# A helical minibinder against restriction endonuclease subunit R

The target was restriction endonuclease subunit R from a Flavobacteriales bacterium, possibly just one domain of the protein. Its site combined a helical stretch, neighbouring strands and their adjoining loops.

Target sequence: MEIKIKNGKEYIFDIVRKKYVRKQPEEWVRQHMIQYLNREKGYPISLMSIEKEKKINTLKKRCDIVCNDKNGNPLLLVECKAKKIHLTSEVFDQTITYQNKIKAKYILITNGENHYCFEQKKNQVEFLKKIPKYQEIINMKK

Starting binder, 75 residues: MTEKEKEFLKFKKQFHKEFAIIEKRMEKGEDMKDEGIKVIEKYKKEAKEKYSGLPDQVETFIQLLNLLLIIIQQQ

A model of the two together, with the target as the first chain:
């Protein structure tokens, strides 16, 4: 992972957005997850996007990773939190609510140490022991 | 936003407040599985009974509650 220092501040090169972003705890986890998903799970960088939820009545902006197939269908929605931040029921609520807009096949919620990967079906949630590989998902659609 | 939708948001916030107490005790090593299940089932039942007029929002909340139920049972 490429890090640049400018005026005593650290920046990470984001290969998805093709620009330097401030190195902050949550961003650090997001950048590691981008590299992991590409290198270990085969998700193409060119098919990733960084999605932002607009502020409504909240002060926080959300930056989620969305991994898509070649047709633009969302395969995996990734919510990243800073390392050591506990993944609370409210984090899951916000992520599931956003998922209903995105409608990805799988959801991953992570703080870099703990990973919850699951598939949403009507009225049920199925946890996965491993984050599915891109090729596995694409092969199921054949 | 309707008054019923505002009530449902407050209802969800109350759930998160109650569940946060359980989460904190579990972080300290307490076995809160039975208490967590009771809170989840209480809110699931009440959501279906009181907020049936908001079917999409209730369905989304039920999905959350089912996910939390699986997580807490693994503790």
């Amino acid at each position: 992972m490429e890090i640049k220092i400018k005026n005593g501040k650290e920046y990470i090169f984001d290969i998805v957005r093709k620009k330097y972003v401030r190195k902050q705890p949550e961003e650090w986890v997001r950048q590691h997850m981008i590299q992991y998903l590409n290198r270990e799970k085969g998700y193409p960088i060119s098919l990733m996007s960084i999605e932002k939820e607009k502020k409504i009545n909240t002060l926080k902006k959300r930056c989620d990773i969305v991994c898509n197939d070649k047709n633009g269908n969302p395969l995996l929605l990734v919510e990243c939190k800073a390392k050591k931040i506990h993944l609370t029921s409210e984090v899951f609520d916000q992520t599931i609510t956003y998922q209903n807009k995105i409608k990805a096949k799988y959801i991953l919620i992570t703080n870099g140490e703990n990973h919850y990967c699951f598939e949403q079906k009507k009225n049920q949630v199925e946890f996965l022991k491993k984050i599915p590989k891109y090729q596995e998902i694409i092969n199921m659609k054949k | 936003m309707t008054e019923k939708e505002k009530e449902f948001l407050k209802f969800k916030k109350q759930f998160h407040k109650e569940f946060a107490i359980i989460e904190k005790r579990m972080e300290k090593g307490e076995d809160m599985k039975d208490e967590g299940i009771k809170v989840i089932e209480k809110y699931k039942k009440e959501a279906k009974e009181k907020y049936s007029g908001l079917p999409d929002q209730v369905e989304t909340f039920i999905q959350l509650l089912n996910l939390l139920l699986i997580i807490i049972q693994q503790q």

Binder helix 1 faced the target's polar His86, Thr88, Ser89, Glu90 and Asp93. Helix 3 lay across a hydrophobic patch formed by the target's Phe92, Ile96, Tyr116, Phe118, Val125 and Phe127. Nothing was measured experimentally: all structures and binding effects were computational predictions.

## Helix 3 and the hydrophobic patch

The first candidate carried L67F. The binder's Leu67 had rested against the target's Phe92, Phe118, Val125 and Phe127. Introduced into the binder, the mutation compromised predicted affinity. Phe67 reached Ile96 and Ile107 but left Phe92 and Phe127, while the binder's Ile71 traded Phe127 for Phe118. The larger ring probably disturbed a fit that had suited leucine.

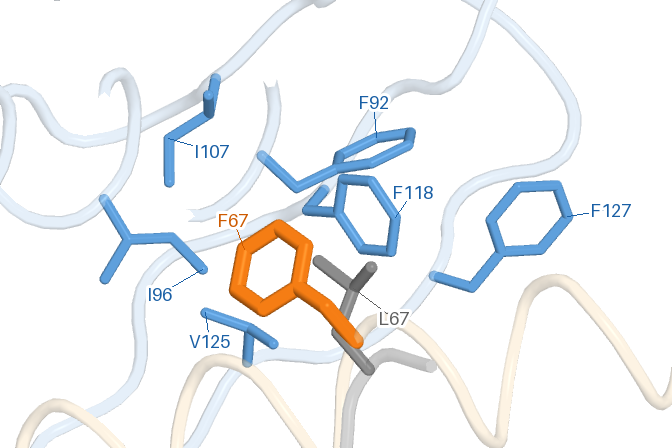
L67F with target Phe92, Ile96, Ile107, Phe118, Val125 and Phe127; in the close-ups, the old side chain is gray, the new one orange and target residues blue. These views use one predicted model apiece and draw its polar contacts as dashes; the text goes by what most predictions agree on, which may be fewer bonds.

Q63R replaced a binder glutamine that had touched and hydrogen-bonded to the target's Gln120. Predicted affinity went up, and this candidate became the running best. Arg63 only grazed Asn100, Gln120, Lys122, Asn123 and Val125, so the contacts did not explain the gain.

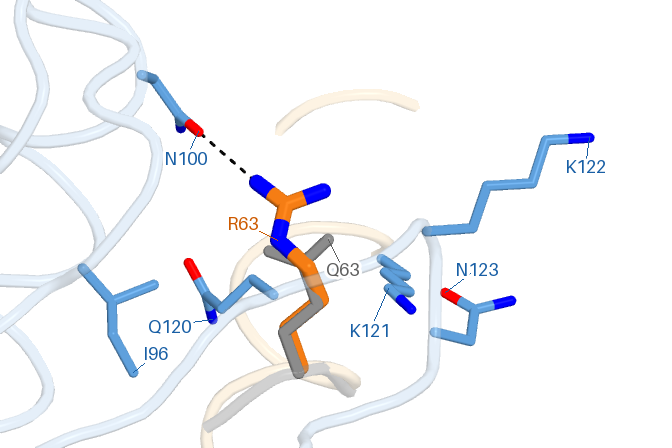
Q63R with target Asn100, Gln120, Lys122 and Asn123.

Next came L64Y, at a binder leucine nestled against the target's Phe92, Asp93 and Ile96. Evaluated against the target, the variant showed a large loss in predicted affinity. No reliable binding pose emerged. A bulky ring with a polar tip may have been hard to accommodate there.

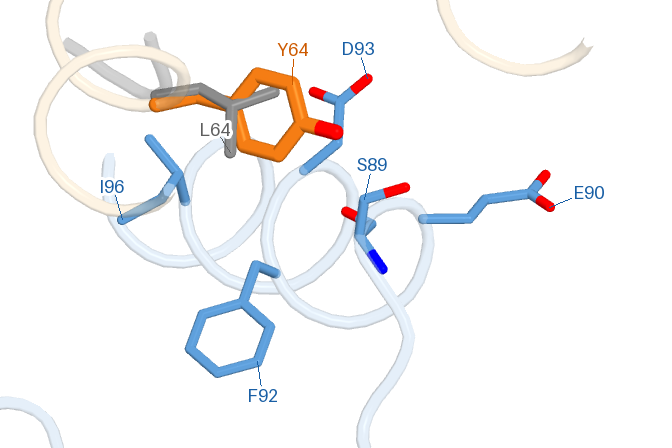
L64Y with target Ser89, Glu90, Phe92, Asp93 and Ile96.

L64Q put an amide in place of the same leucine, beside Phe92, Asp93 and Ile96. With this mutation, recognition of the target was predicted to deteriorate sharply. Again the binder could not be placed with confidence. Glutamine is close to leucine in size, which pointed to polarity as a problem: burying an amide costs hydrogen bonds to water.

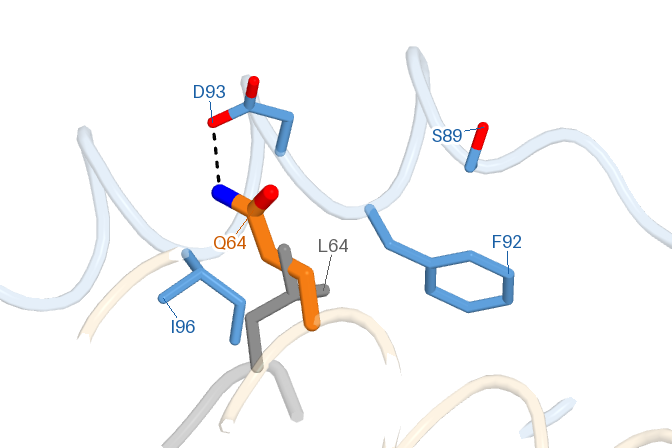
L64Q with target Ser89, Phe92, Asp93 and Ile96.

## The His86 loop

E27R reversed the charge of a helix 1 glutamate that had leaned on the target's His86 and hydrogen-bonded to it. Once introduced, it improved predicted affinity, and the running best now carried Arg63 and Arg27. Arginine made the same kinds of contact as glutamate. Its flat guanidinium group may have suited the histidine ring better, although the contacts alone did not show why.

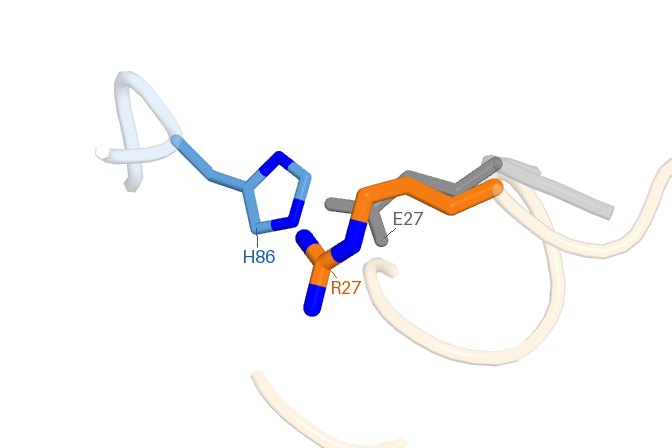
E27R with target His86.

## Helix 3 between Phe92 and Phe127

L64F placed a nonpolar ring where the binder's Leu64 had met Phe92, Asp93 and Ile96. Computed affinity went down. Phe64 kept those partners and added Ser89, while the binder's Thr60 reached Thr97 and Leu67 reached Ile96. The extra contacts probably reflected crowding. Still, phenylalanine fared less badly than tyrosine, suggesting that the hydroxyl had added a penalty of its own.

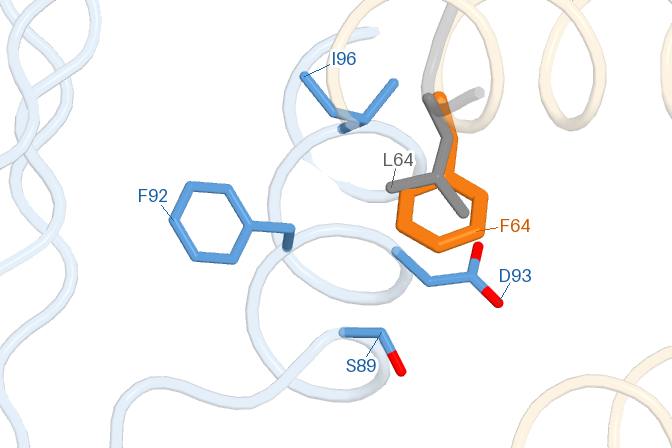
L64F with target Ser89, Phe92, Asp93 and Ile96.

I70L moved the branch point of a binder side chain that had touched the target's Phe127. The variant showed essentially no change in predicted affinity and was not kept. Leu70 retained Phe127 and added Val125, so either isomer apparently covered this edge of the patch adequately.

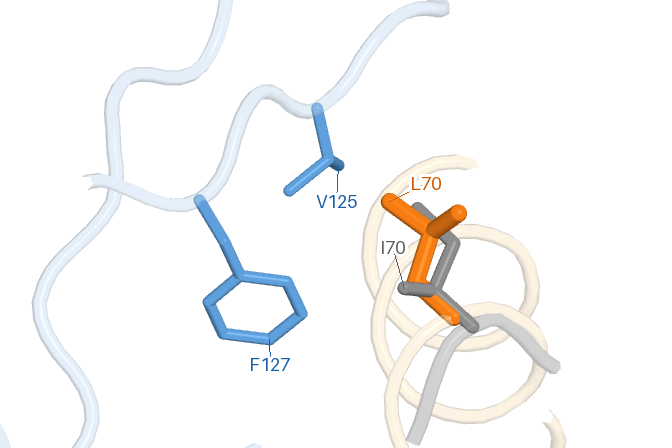
I70L with target Val125 and Phe127.

## Helix 1 at Asp93 and His86

K12Y replaced the binder lysine that had formed a salt bridge with the target's Asp93. Recognition was expected to deteriorate greatly as a result. Tyr12 lay against Asp93 and hydrogen-bonded to it, and small contacts appeared elsewhere, including Leu67 with the target's Ile96. A neutral hydroxyl was probably a poor substitute for a positive charge facing the carboxylate.

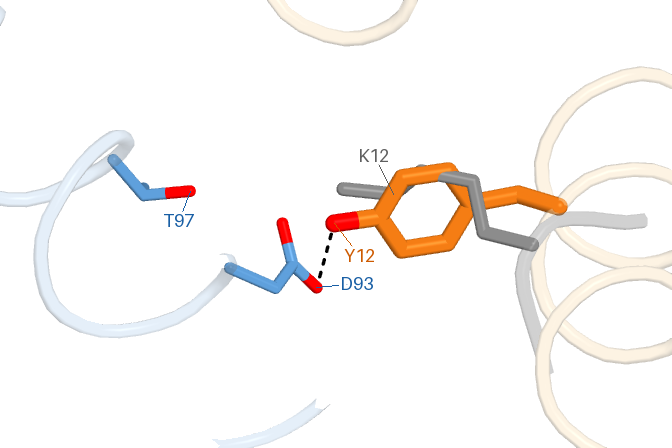
K12Y with target Asp93 and Thr97.

R27K exchanged one basic residue for another where the binder's Arg27 had contacted and hydrogen-bonded to His86. This substitution compromised modelled affinity. Lys27 preserved both interactions, so positive charge alone did not seem to account for arginine's advantage. Lysine's compact amine may have offered the ring less surface than a guanidinium group.

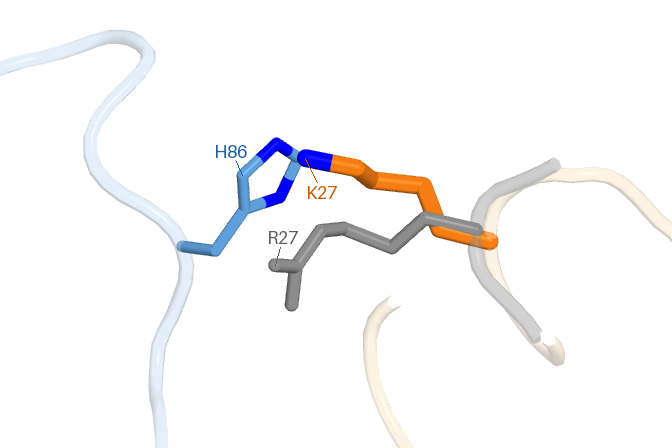
R27K with target His86.

## The middle of the hydrophobic patch

L67K put a charge in place of the binder leucine lying among Phe92, Phe118, Val125 and Phe127. Predicted affinity fell steeply. The pose shifted, and Lys67 retained only Phe127. The binder's Phe19 left Ser89, and both Thr60 and Arg63 lost hydrogen bonds to Asn100, although Asp56 now touched the target's Asn123. The cost of burying a charge among nonpolar side chains probably drove the rearrangement.

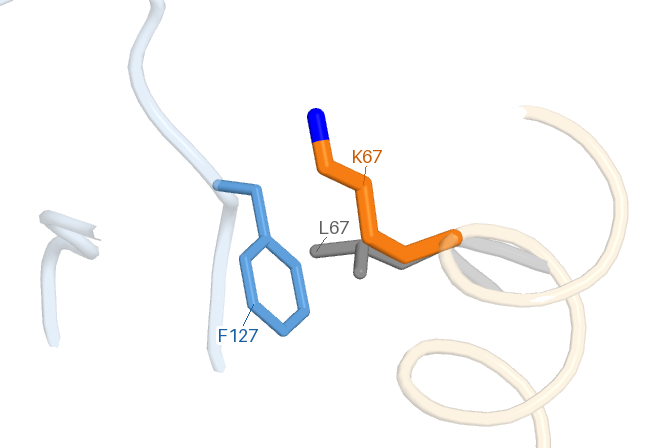
L67K with target Phe127, the old binder laid onto the new pose.

L67F was then tried with both arginines present, again replacing leucine's contacts with Phe92, Phe118, Val125 and Phe127. Compared with the running best, the variant showed a loss in predicted affinity. This time the ring kept Phe92 and reached Ile96 and Ile109, but both it and the binder's Ile71 again lost Phe127. The repeated result suggested that shape mattered here alongside hydrophobicity.

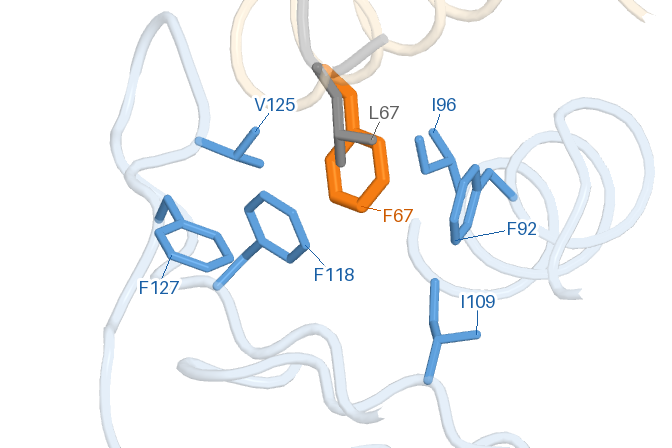
L67F with target Phe92, Ile96, Ile109, Phe118, Val125 and Phe127.

## Along helix 1

F11L changed a binder residue that had no persistent contact with the target. Recognition was predicted to continue much as before, and the running best stood. Leu11 also stayed clear of the target, which probably explained the indifference.

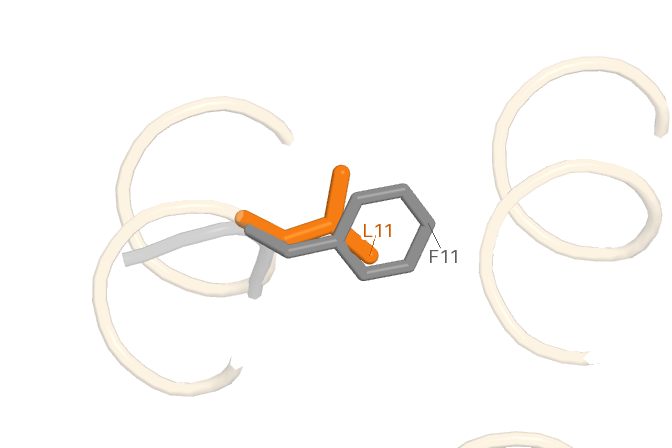
F11L, with no target residue near enough to be drawn.

E23M replaced a binder glutamate that had touched the target's Thr88 and hydrogen-bonded to the backbone of Ser89. With methionine introduced, predicted affinity was roughly conserved, and the mutation was not retained. Met23 made no lasting contact. The original hydrogen bond may have contributed little, as often happens where water competes for the same partners.

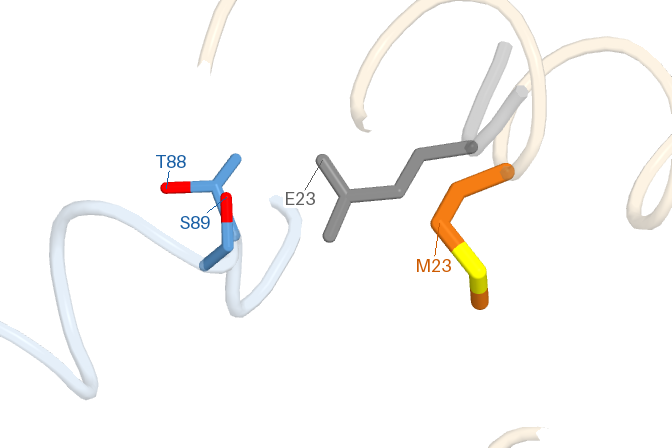
E23M with target Thr88 and Ser89.

R27D put a short acid where the binder's Arg27 had lain against His86 and hydrogen-bonded to it. Computed affinity dropped. Asp27 scarcely reached the histidine, and new hydrogen bonds from the binder's Arg63 and Asn66 to the target backbone at Lys122 and Asn123 did not compensate. Aspartate was probably too short, although the lysine result implied that length was only part of the requirement.

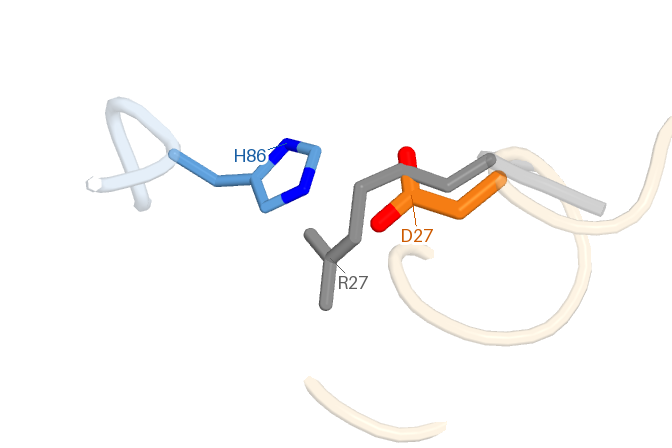
R27D with target His86.

## Around Asp93

L64E introduced an acid where the binder's Leu64 had contacted Phe92, Asp93 and Ile96. The variant suffered a large loss in predicted affinity, and no dependable pose was found. As with glutamine, a polar group would have faced nonpolar surface, probably with the added cost of repulsion from Asp93.

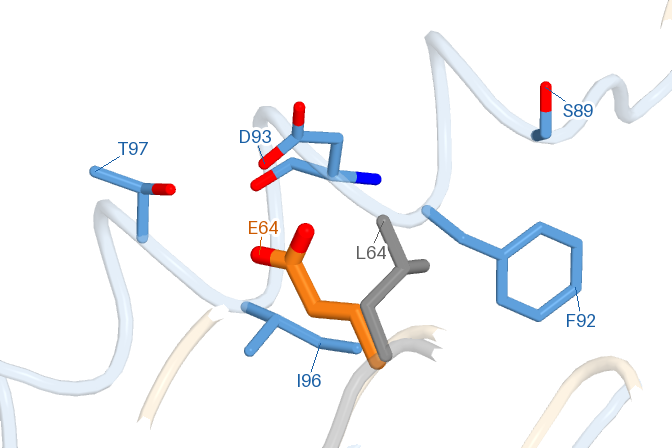
L64E laid onto the earlier design's pose, with target Ser89, Phe92, Asp93, Ile96 and Thr97.

K12H revisited the binder's salt bridge from Lys12 to Asp93. With histidine there, recognition was predicted to deteriorate. His12 hydrogen-bonded to Asp93, and the binder's Arg63 gained a bond to the backbone of the target's Lys122. Histidine is mostly uncharged at neutral pH, so, like tyrosine, it probably could not replace the charge pairing.

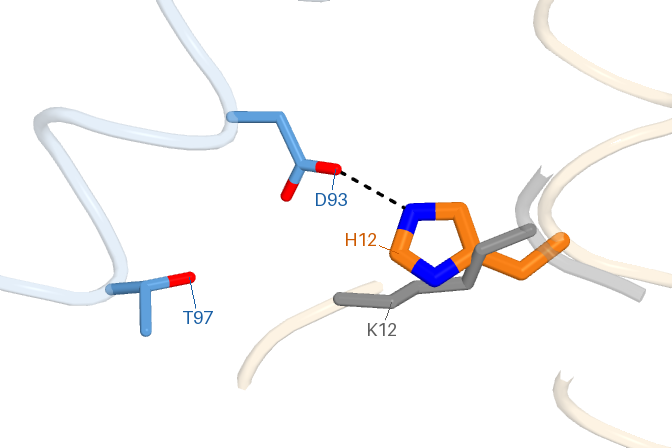
K12H with target Asp93 and Thr97.

## Contacts with Phe127, Ile96 and Ser89

I70V shortened the binder isoleucine resting on Phe127. The mutation left modelled affinity about the same and was not carried forward. Val70 still touched Phe127, reinforcing the impression that this position accepted a range of aliphatic shapes.

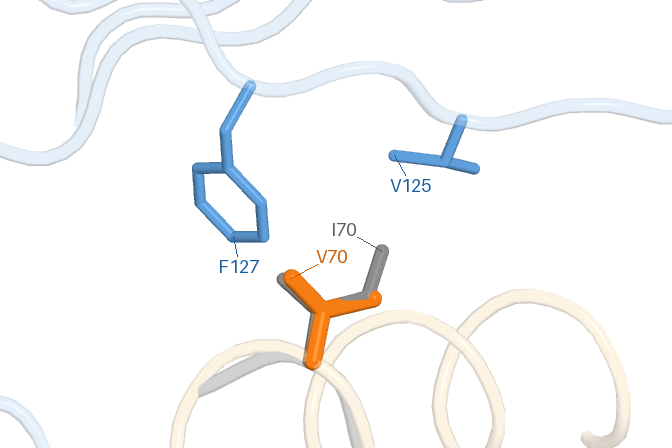
I70V with target Val125 and Phe127.

L64V reduced the side chain at the binder's contact with Phe92, Asp93 and Ile96. Predicted affinity stayed roughly level, and leucine was retained. Val64 lost Phe92 but kept Asp93 and Ile96. The position apparently tolerated a smaller nonpolar residue better than added bulk or polarity.

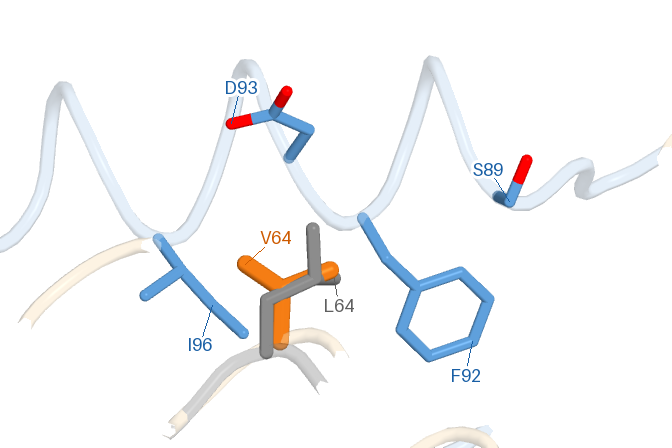
L64V with target Ser89, Phe92, Asp93 and Ile96.

H16S replaced a binder histidine that had hydrogen-bonded to Ser89 and Asp93 while lying against both and Glu90. Against the target, this variant showed a large loss in computed affinity. Ser16 made no sustained contact, and the salt bridge from Lys12 to Asp93 also disappeared. Histidine had probably both anchored helix 1 and supported that neighbouring charge pair.

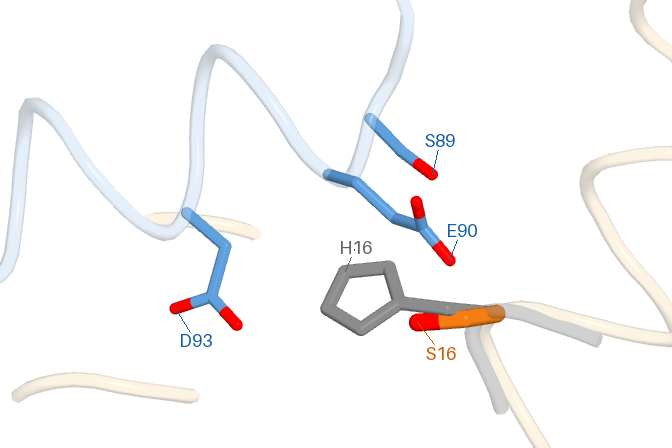
H16S with target Ser89, Glu90 and Asp93.

## What the target asked of a binder

The best design overall carried Q63R and E27R. It was predicted to bind better than the starting binder, with a confidently modelled interface in which Arg63 hydrogen-bonded to the target's Asn100.

Final binder: MTEKEKEFLKFKKQFHKEFAIIEKRMRKGEDMKDEGIKVIEKYKKEAKEKYSGLPDQVETFIRLLNLLLIIIQQQ

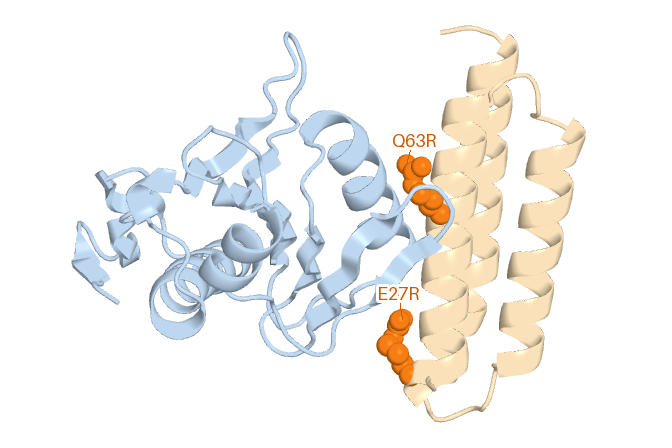
The whole final complex, with the target pale blue, the binder pale orange and the side chains that differ from the start as orange spheres.

On helix 3, the predictions favored aliphatic side chains against the hydrophobic patch: leucine or valine at binder position 64 and leucine at 67, with isoleucine, leucine or valine acceptable at 70. Arginine was preferred to glutamine at 63.

On helix 1, they favored Lys12 for its charge opposite the target's Asp93, His16 for its hydrogen bonds to Ser89 and Asp93, and Arg27 beside His86. Binder positions 11 and 23 tolerated the substitutions tried.

The changes to avoid, according to the predictions, were aromatic rings at 64 or 67, polar or charged groups at those same positions, loss of the positive charge at 12, and trimming His16 to serine. Additional contacts did not by themselves signal a better design.